Researcher: The target is superoxide dismutase from Dikarya.

Target sequence: MSSGENRTKIELPKLDWAYDALEPHISGKINEIHHKKHHQTYVNGYNAAIESLFAAEAKGDVKAAIAIQQNIKFHGGGHTNHVLFWKTLAPPSQGGGKIPSPDSPLGKQIKEQYGSVENLISITNAKLAGIQGSGWAFLAKNTQNGNTLDVVTTFNQDTLLDPLVPLLAIDAWEHAYYLQYQNVKADYFKAIWNVINWAEAERRFQEA

Starting minibinder: MSFPEDAETFEEQILAVLWDITGPENMLRQGLISADEFIEELNDLIEEVEENVDDPDDRDELVSIIEERLAKFERRRRQ

Co-folded model of the target and the binder:
């Protein structure tokens, strides 16, 4: 940062679909609150934490700078994960739920490692069910071992770091499903695959 | 999204309560607070709901969410 005033603030992204476009699988009410309130909290918290970090560093206050890192990790991870979450979803009218062609690069990789998209979904749902507390499950590409796929979970708002490139992100926090599914999170995990944007996963898989 | 400051509708209040439960739960799981401290945090949240939610049906539902989490925690301790 060349000056204290020259940092880019992160912003709440616009969605590519109306809040009710994922009905009945994810309610419009959930999407609206999740986007306008929860994701906005991560945006605001990250921007505030970066501002505080700059102020602490300008004073040479190393202890304050260290303390601020927890807020950066939480809010920055929350923002990063939710940016991908919205891209992970699409209404059926925009291709949501349509699995990759078996001849596509991603389709071939899934078949080789998992046998079928159905089996990959089953494995992912087992990992989602195994998350204790709040967290995420990702389909990820490992760029250090021949672009193989992994299903990876994180705790809280932790995000994936290199060499794991996230392709899809499924939010397992209660705020993602509680208003519609209450304590039956397995129904949410079953329903969400009807609106997964596999085309985005394919695009991300093929990126250099 | 914190209860009550960030929640205007009942649905937002539900999600804000869940948000405020999540923090103490994560800290307890990480060993950063004791069982007694966790219980106190959730009881404080019940008090905030009782002080800030006028509609008795809404208030009772929000309190029941918190009480269910306390009851779940107490069942696990007794095992």
């Amino acid at each position: 940062m060349s000056s204290g005033e020259n940092r880019t603030k992160i912003e709440l992204p616009k969605l590519d679909w109306a809040y009710d476009a994922l009905e009945p699988h994810i309610s419009g009410k959930i999407n609206e609150i999740h986007h306008k309130k929860h994701h906005q909290t991560y945006v605001n918290g990250y921007n505030a934490a970066i501002e505080s970090l700059f102020a602490a560093e300008a004073k040479g206050d190393v202890k304050a700078a260290i303390a601020i890192q927890q807020n950066i990790k939480f809010h920055g991870g929350g923002h990063t994960n939710h940016v991908l979450f919205w891209k992970t979803l699409a209404p059926p009218s925009q291709g949501g739920g349509k699995i990759p062609s078996p001849d596509s690069p991603l389709g071939k990789q899934i078949k080789e490692q998992y046998g079928s998209v159905e089996n990959l979904i089953s494995i992912t749902n087992a990992k989602l069910a195994g998350i204790q507390g709040s967290g995420w499950a990702f389909l990820a590409k490992n760029t250090q071992n021949g672009n193989t796929l992994d299903v990876v979970t994180t705790f809280n708002q932790d995000t994936l770091l290199d060499p794991l490139v996230p392709l899809l992100a499924i939010d397992a926090w209660e705020h993602a499903y509680y208003l519609q599914y209450q304590n039956v999170k397995a129904d949410y995990f079953k329903a969400i695959w009807n609106v997964i944007n596999w085309a985005e996963a394919e695009r991300r898989f093929q990126e250099a | 999204m914190s209860f009550p400051e960030d929640a205007e509708t009942f649905e937002e209040q539900i999600l804000a309560v869940l948000w405020d439960i999540t923090g103490p739960e994560n800290m307890l799981r990480q060993g950063l607070i004791s069982a007694d401290e966790f219980i106190e945090e959730l009881n404080d949240l019940i008090e905030e709901v009782e002080e800030n939610v006028d509609d008795p049906d809404d208030r009772d539902e929000l309190v029941s969410i918190i009480e269910e989490r306390l009851a779940k925690f107490e069942r696990r301790r007794r095992q």

Modeller: Every structure here, and every gain, loss or lack of change, is a computational estimate rather than a measurement.

Researcher: What does W19E do, in the binder's first helix?

Modeller: It is predicted to stabilize the complex. The tryptophan lies against the target's H38, T41, Y42 and F74. Glutamate keeps H38, trades the others for W173 and H175, and hydrogen-bonds to H175. A carboxylate probably suits these histidines better than a bulky ring does. This candidate becomes the template, the best design so far, on which further swaps are made and judged.

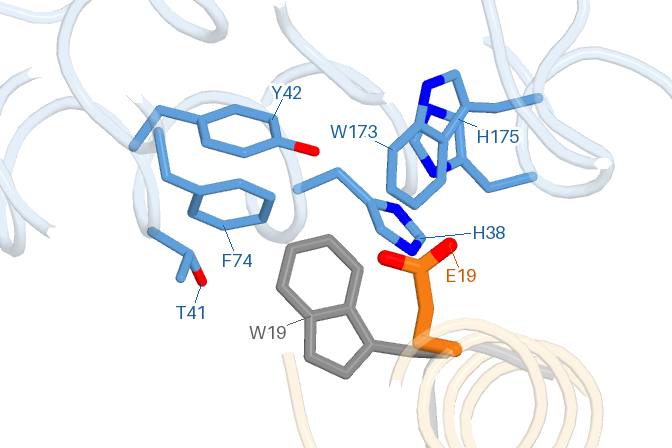
W19E near target H38, T41, Y42, F74, W173 and H175, with the old side chain gray, the new one orange and target residues blue. Throughout, dashed lines are the polar contacts of just the one model drawn; only those that persist from model to model count as bonds in the text.

Researcher: And D57E, in the third helix?

Modeller: The ranking is essentially unchanged, so the template stays. Neither acid makes lasting contact with the target, and the swap preserves the charge.

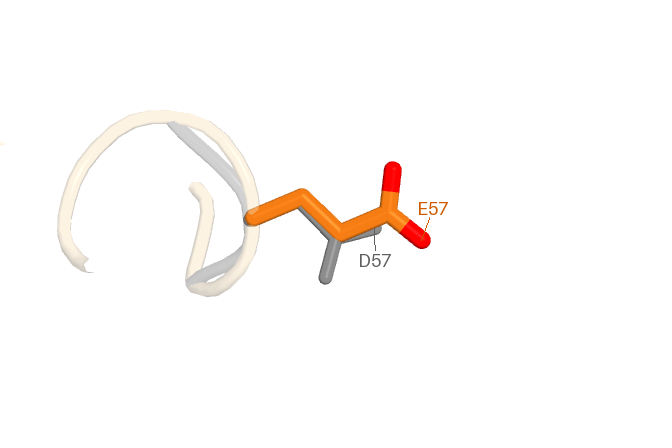
D57E, with no target residue near enough to draw.

Researcher: What about N26F, back in the first helix?

Modeller: That candidate ranks lower and is dropped. Asparagine rests against target F155 and hydrogen-bonds to N156. Phenylalanine touches N156 but cannot make that bond, and it loses F155. Binder Q30 also leaves F155, and E19 loses its packing against H175. The site seems to prefer a small polar group.

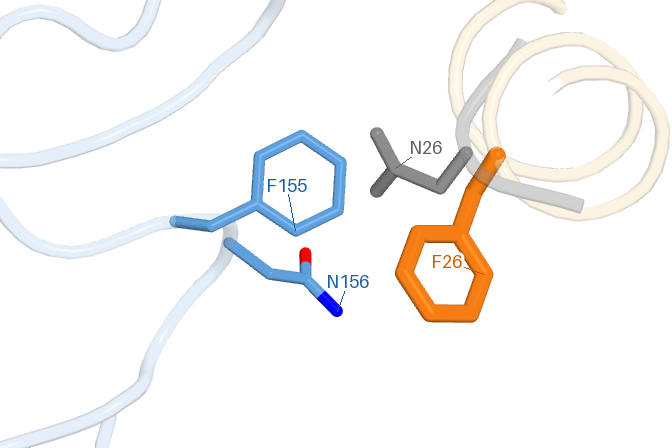
N26F beside target F155 and N156.

Researcher: Suppose we combine E11K/E19D/I65T.

Modeller: The result is a far poorer predicted binder, with no reliable placement on the target. In the template, first-helix E11 meets target L179, E19 bonds to H175, and third-helix I65 grazes Y178. The swaps reverse a charge, shorten an acid and make a hydrophobic position more polar, but their effects can't be separated. None is kept.

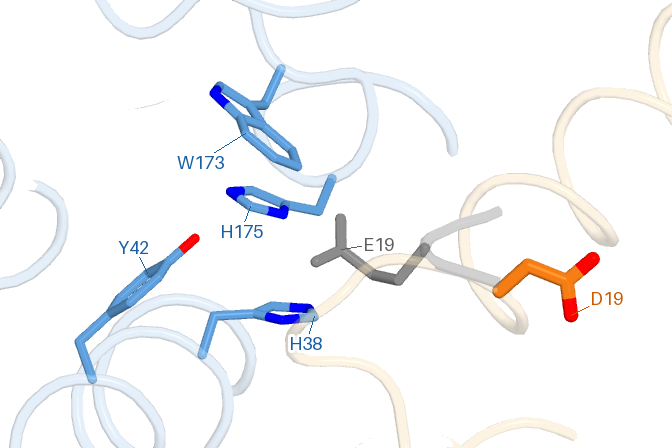
E19D with target H38, Y42, W173 and H175.

Researcher: How does L15T fare alone?

Modeller: It ranks far lower, and no dependable binding arrangement emerges. This first-helix leucine sits among the target's I33, H38, H175 and L179. Threonine is shorter, more polar and less comfortable in a helix, so it probably leaves that pocket underfilled. L15 stays.

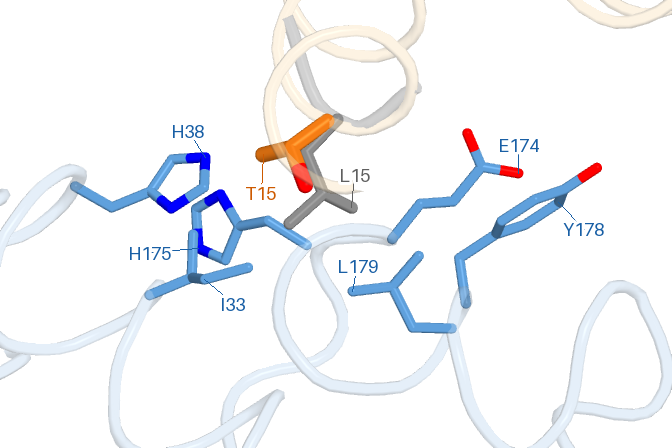
L15T, laid onto the earlier design's pose, with target I33, H38, E174, H175, Y178 and L179.

Researcher: What happens with E8M/L18I/R29K?

Modeller: Together they are predicted to destabilize the complex, and are set aside. In the binder's opening loop, M8 loses the faint contact E8 has with target K37. On the first helix, I18 keeps the leucine's partners, E174 and Y178, while position 29 shifts from F155 to Q132.

Binder N26 gains a hydrogen bond to the backbone of target S134, but binder E25 comes close to the like-charged E174, and binder M1 loses K37, H38 and its backbone bond to T41. The repulsion and the loosened end could both matter, though no single swap can be blamed.

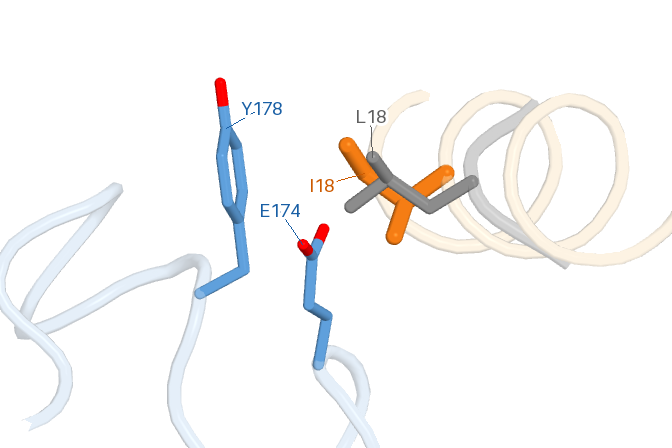
L18I against target E174 and Y178.

Researcher: What does G23L do in the first helix?

Modeller: It gives a better predicted binder and becomes the template. Glycine has no persistent contact, whereas leucine reaches the target's F74 and W173. Binder N26 also gains a hydrogen bond to S134 and packing against N156. Covering the aromatic rings is the likely benefit, and leucine also favors a helix more than glycine does.

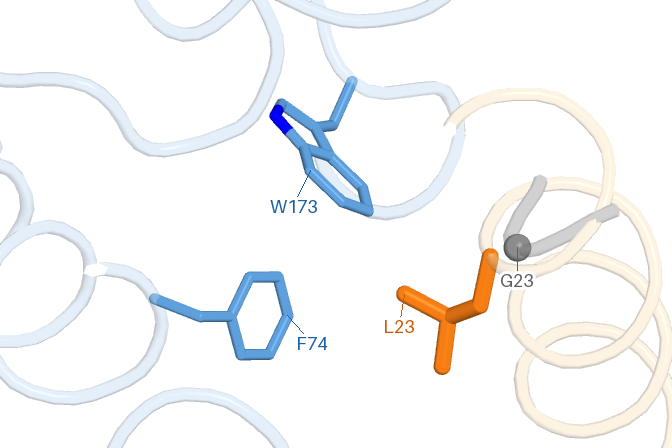
G23L beside target F74 and W173.

Researcher: And D6E, in the opening loop?

Modeller: This one ranks lower, so D6 remains. The aspartate residue has a backbone hydrogen bond with target K37, while glutamate makes no consistent contact. The salt bridge from binder E12 to K37 also goes. The charge is the same, so the extra length may disturb how the loop sits.

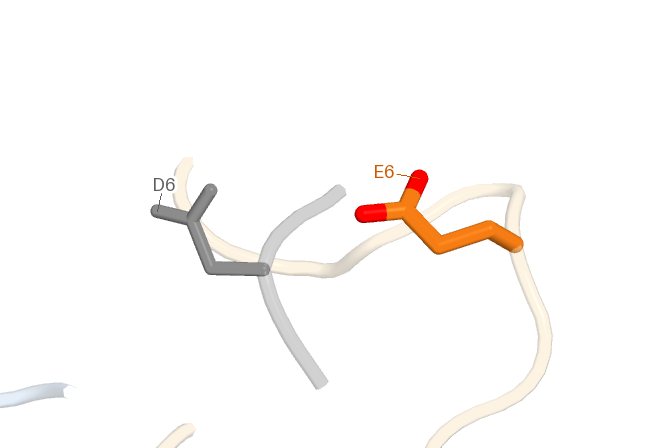
D6E, with the old binder laid onto the new pose and no target residue close enough to draw.

Researcher: What if the swap is E19T?

Modeller: It is predicted to destabilize the complex greatly, and E19 is retained. Glutamate contacts target H38, W173 and H175 and hydrogen-bonds to the last. Threonine only brushes the histidines and makes no such bond. A short, uncharged side chain apparently replaces neither the carboxylate nor the packing.

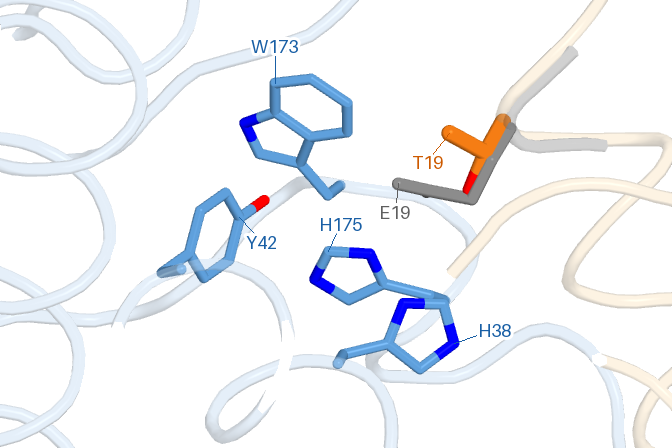
E19T near target H38, Y42, W173 and H175.

Researcher: How about L15M?

Modeller: It ranks about level with the template, which stays. Methionine keeps the leucine's current contacts with target I33, H38 and L179, and adds H175. Binder E11 picks up K29, while E12 loses its salt bridge to K37 and L18 loses E174. Set beside threonine, this suggests the pocket needs a sizeable hydrophobic side chain but tolerates different shapes.

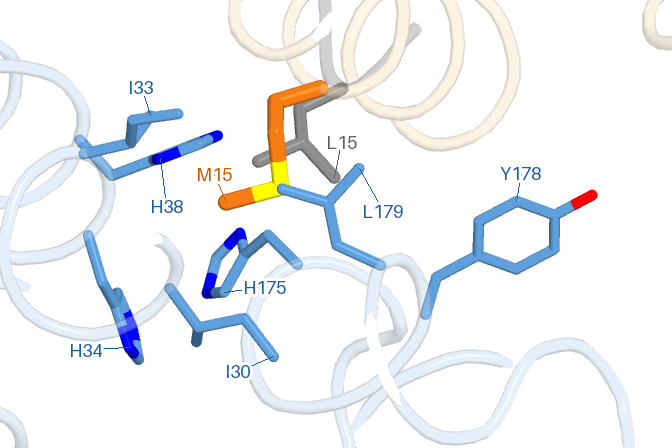
L15M among target I30, I33, H34, H38, H175, Y178 and L179.

Researcher: What about R69L, in the third helix?

Modeller: That makes a much poorer predicted binder, whose position on the target becomes uncertain. Arginine forms a salt bridge with target E174, which leucine cannot do. Leaving that acid without its partner is the likely cost, so R69 is kept.

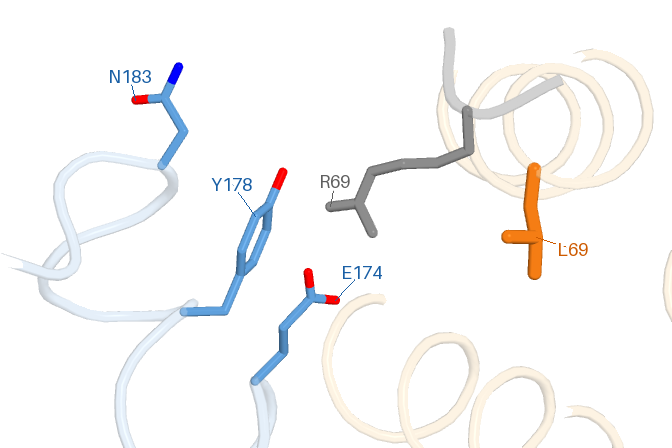
R69L near target E174, Y178 and N183.

Researcher: Take L18V/T22S/R29L, all in the first helix.

Modeller: The candidate ranks higher, and all three swaps enter the template. Each position keeps its target partners: E174 and Y178 for V18, W173 for S22, and Q132 and F155 for L29. Binder N26 now lies against S134 and bonds to its backbone, giving up its earlier S134 bond and its packing against N156. Binder E11 gains K29, and the E12 salt bridge to K37 disappears.

Smaller side chains may let the helix settle differently, and leucine may suit the F155 ring, but the contacts don't show which swap helps.

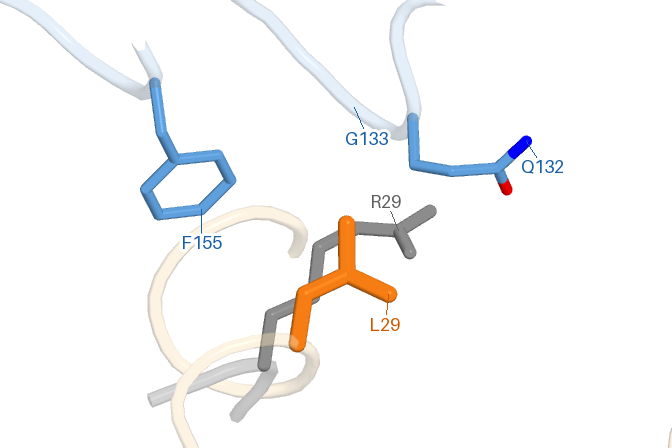
R29L with target Q132, G133 and F155.

Researcher: And V18H/S22L/Q30F, along the same helix?

Modeller: It ranks far lower and yields no trustworthy pose, so it is discarded. In the template, V18 meets target E174 and Y178, S22 meets W173, and Q30 meets F155. Every replacement is larger, so crowding is plausible, though I can't say at which position.

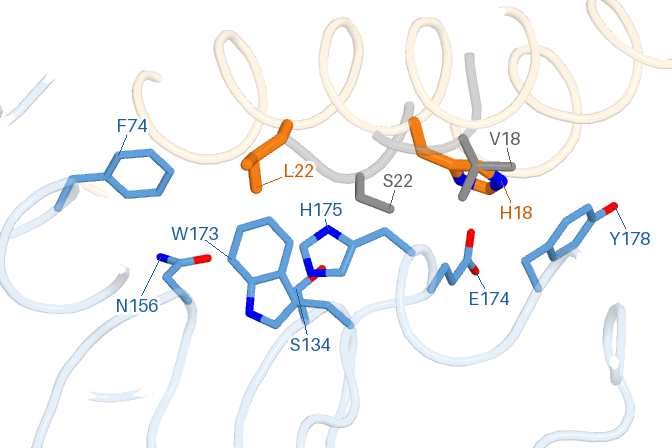
V18H and S22L with target F74, S134, N156, W173, E174, H175 and Y178.

Researcher: Does L23I make a difference?

Modeller: Hardly any is predicted, and L23 stays. Isoleucine covers target F74 and W173 just as leucine does. Hydrophobic bulk seems to count for more here than where the side chain branches.

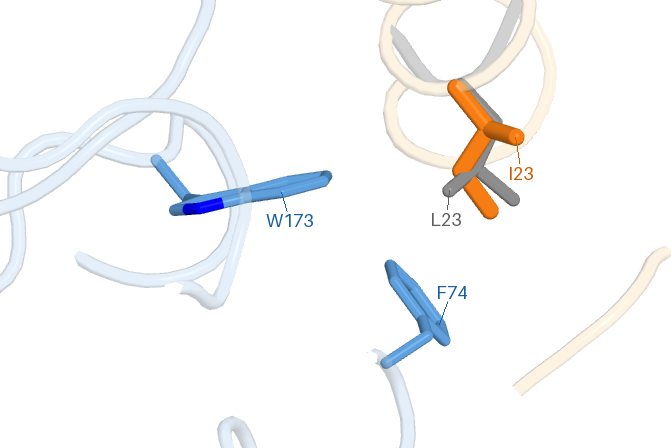
L23I against target F74 and W173.

Researcher: What comes of I14S/L15N/Q30T?

Modeller: A large destabilization is predicted, with no convincing docked structure, and the template stands. I14 normally rests on target Y178 and L179, L15 on I33, H38 and L179, and Q30 on F155. Making neighboring hydrophobic residues polar probably strips the first helix of an anchor. That fits L15T, although this candidate isolates none of its swaps.

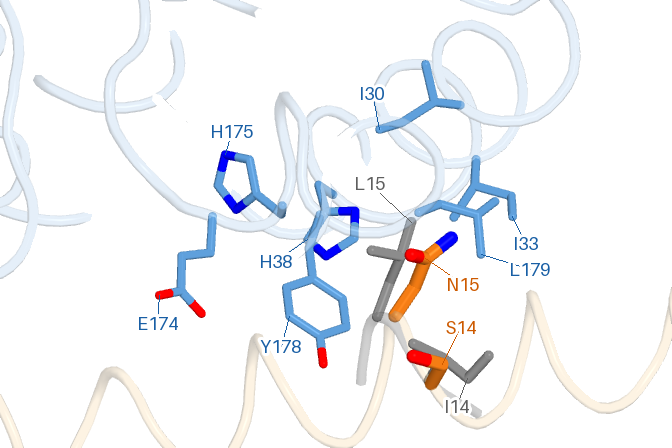
L15N and I14S, laid onto the earlier design's pose, with target I30, I33, H38, E174, H175, Y178 and L179.

Researcher: How does E11Y do?

Modeller: It is a poorer predicted binder, so E11 remains. Tyrosine touches the same target residues, K29 and L179, but binder M1 loses I33 and H38, and L15 loses H38. The ring may displace this end of the binder, and it also removes a negative charge near the lysine.

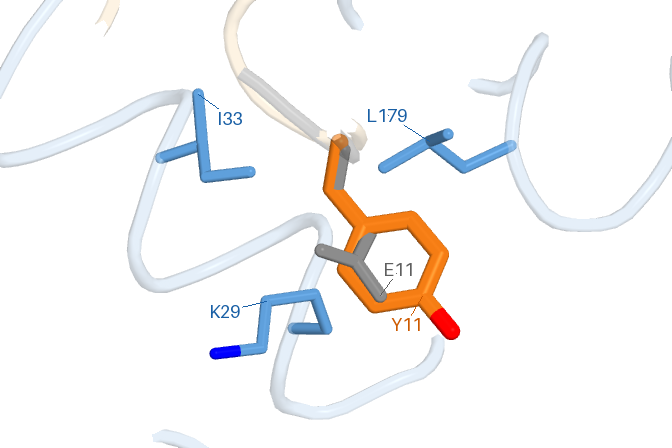
E11Y with target K29, I33 and L179.

Researcher: Consider E19D/L23I/E25D.

Modeller: The ranking barely moves, and the swaps aren't adopted. D19 keeps the hydrogen bond and packing with target H175 but loses H38 and W173. I23 still covers F74 and W173, and first-helix D25 skims G133 as E25 does. Binder E12 gains contact with K37, and L15 with H175. Aspartate at 19 is thus tolerated in this setting, which suggests that the carboxylate matters more than its reach.

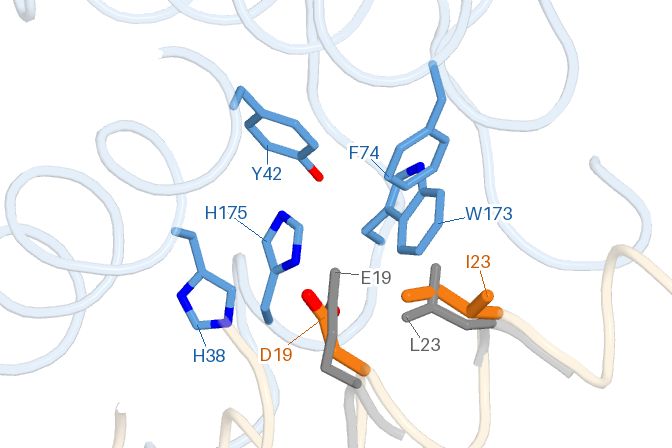
E19D and L23I with target H38, Y42, F74, W173 and H175.

Researcher: What about E19W, restoring the starting residue?

Modeller: The reversal ranks lower. Tryptophan contacts target H38, Y42, F74 and H175, but gives up W173 and the hydrogen bond to H175. Even with the surrounding swaps, aromatic packing doesn't appear to make up for the acid, so E19 stays.

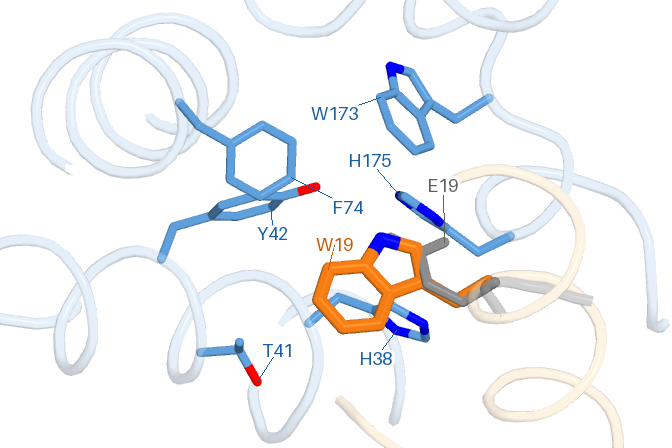
E19W among target H38, T41, Y42, F74, W173 and H175.

Researcher: Which design is best overall?

Modeller: The template carrying L18V/W19E/T22S/G23L/R29L. It ranks far higher than the start, and its interface is predicted with confidence.

Final sequence: MSFPEDAETFEEQILAVVEDISLPENMLLQGLISADEFIEELNDLIEEVEENVDDPDDRDELVSIIEERLAKFERRRRQ

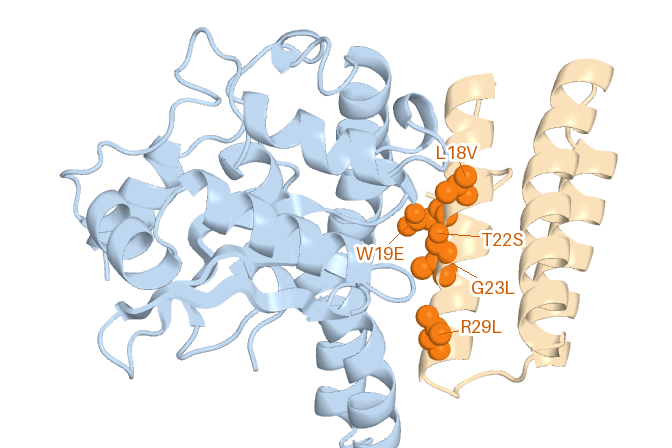
The whole final complex, with the target pale blue, the binder pale orange and side chains that differ from the start as orange spheres.

Researcher: So what does this target want from a binder?

Modeller: The predictions favor a first helix that alternates hydrophobic anchors with well-placed polar groups. Position 15 needs leucine or methionine against target I33, H38 and L179, with I14 alongside on Y178 and L179. Position 19 favors an acid bonded to H175, and position 23 takes leucine or isoleucine over F74 and W173. N26 supplies hydrogen bonds to S134 and N156, while L29 and Q30 cover F155. V18, S22 and L29 are supported only as a set.

Beyond that helix, the predictions favor R69 paired with target E174, and an opening loop that holds M1 against I33, K37, H38 and T41, with D6 beside K37. They argue against a small polar residue at 15, threonine at 19, aromatic rings at 11, 19 or 26, lengthening D6, removing the charge at 69, and enlarging 18, 22 and 30 together.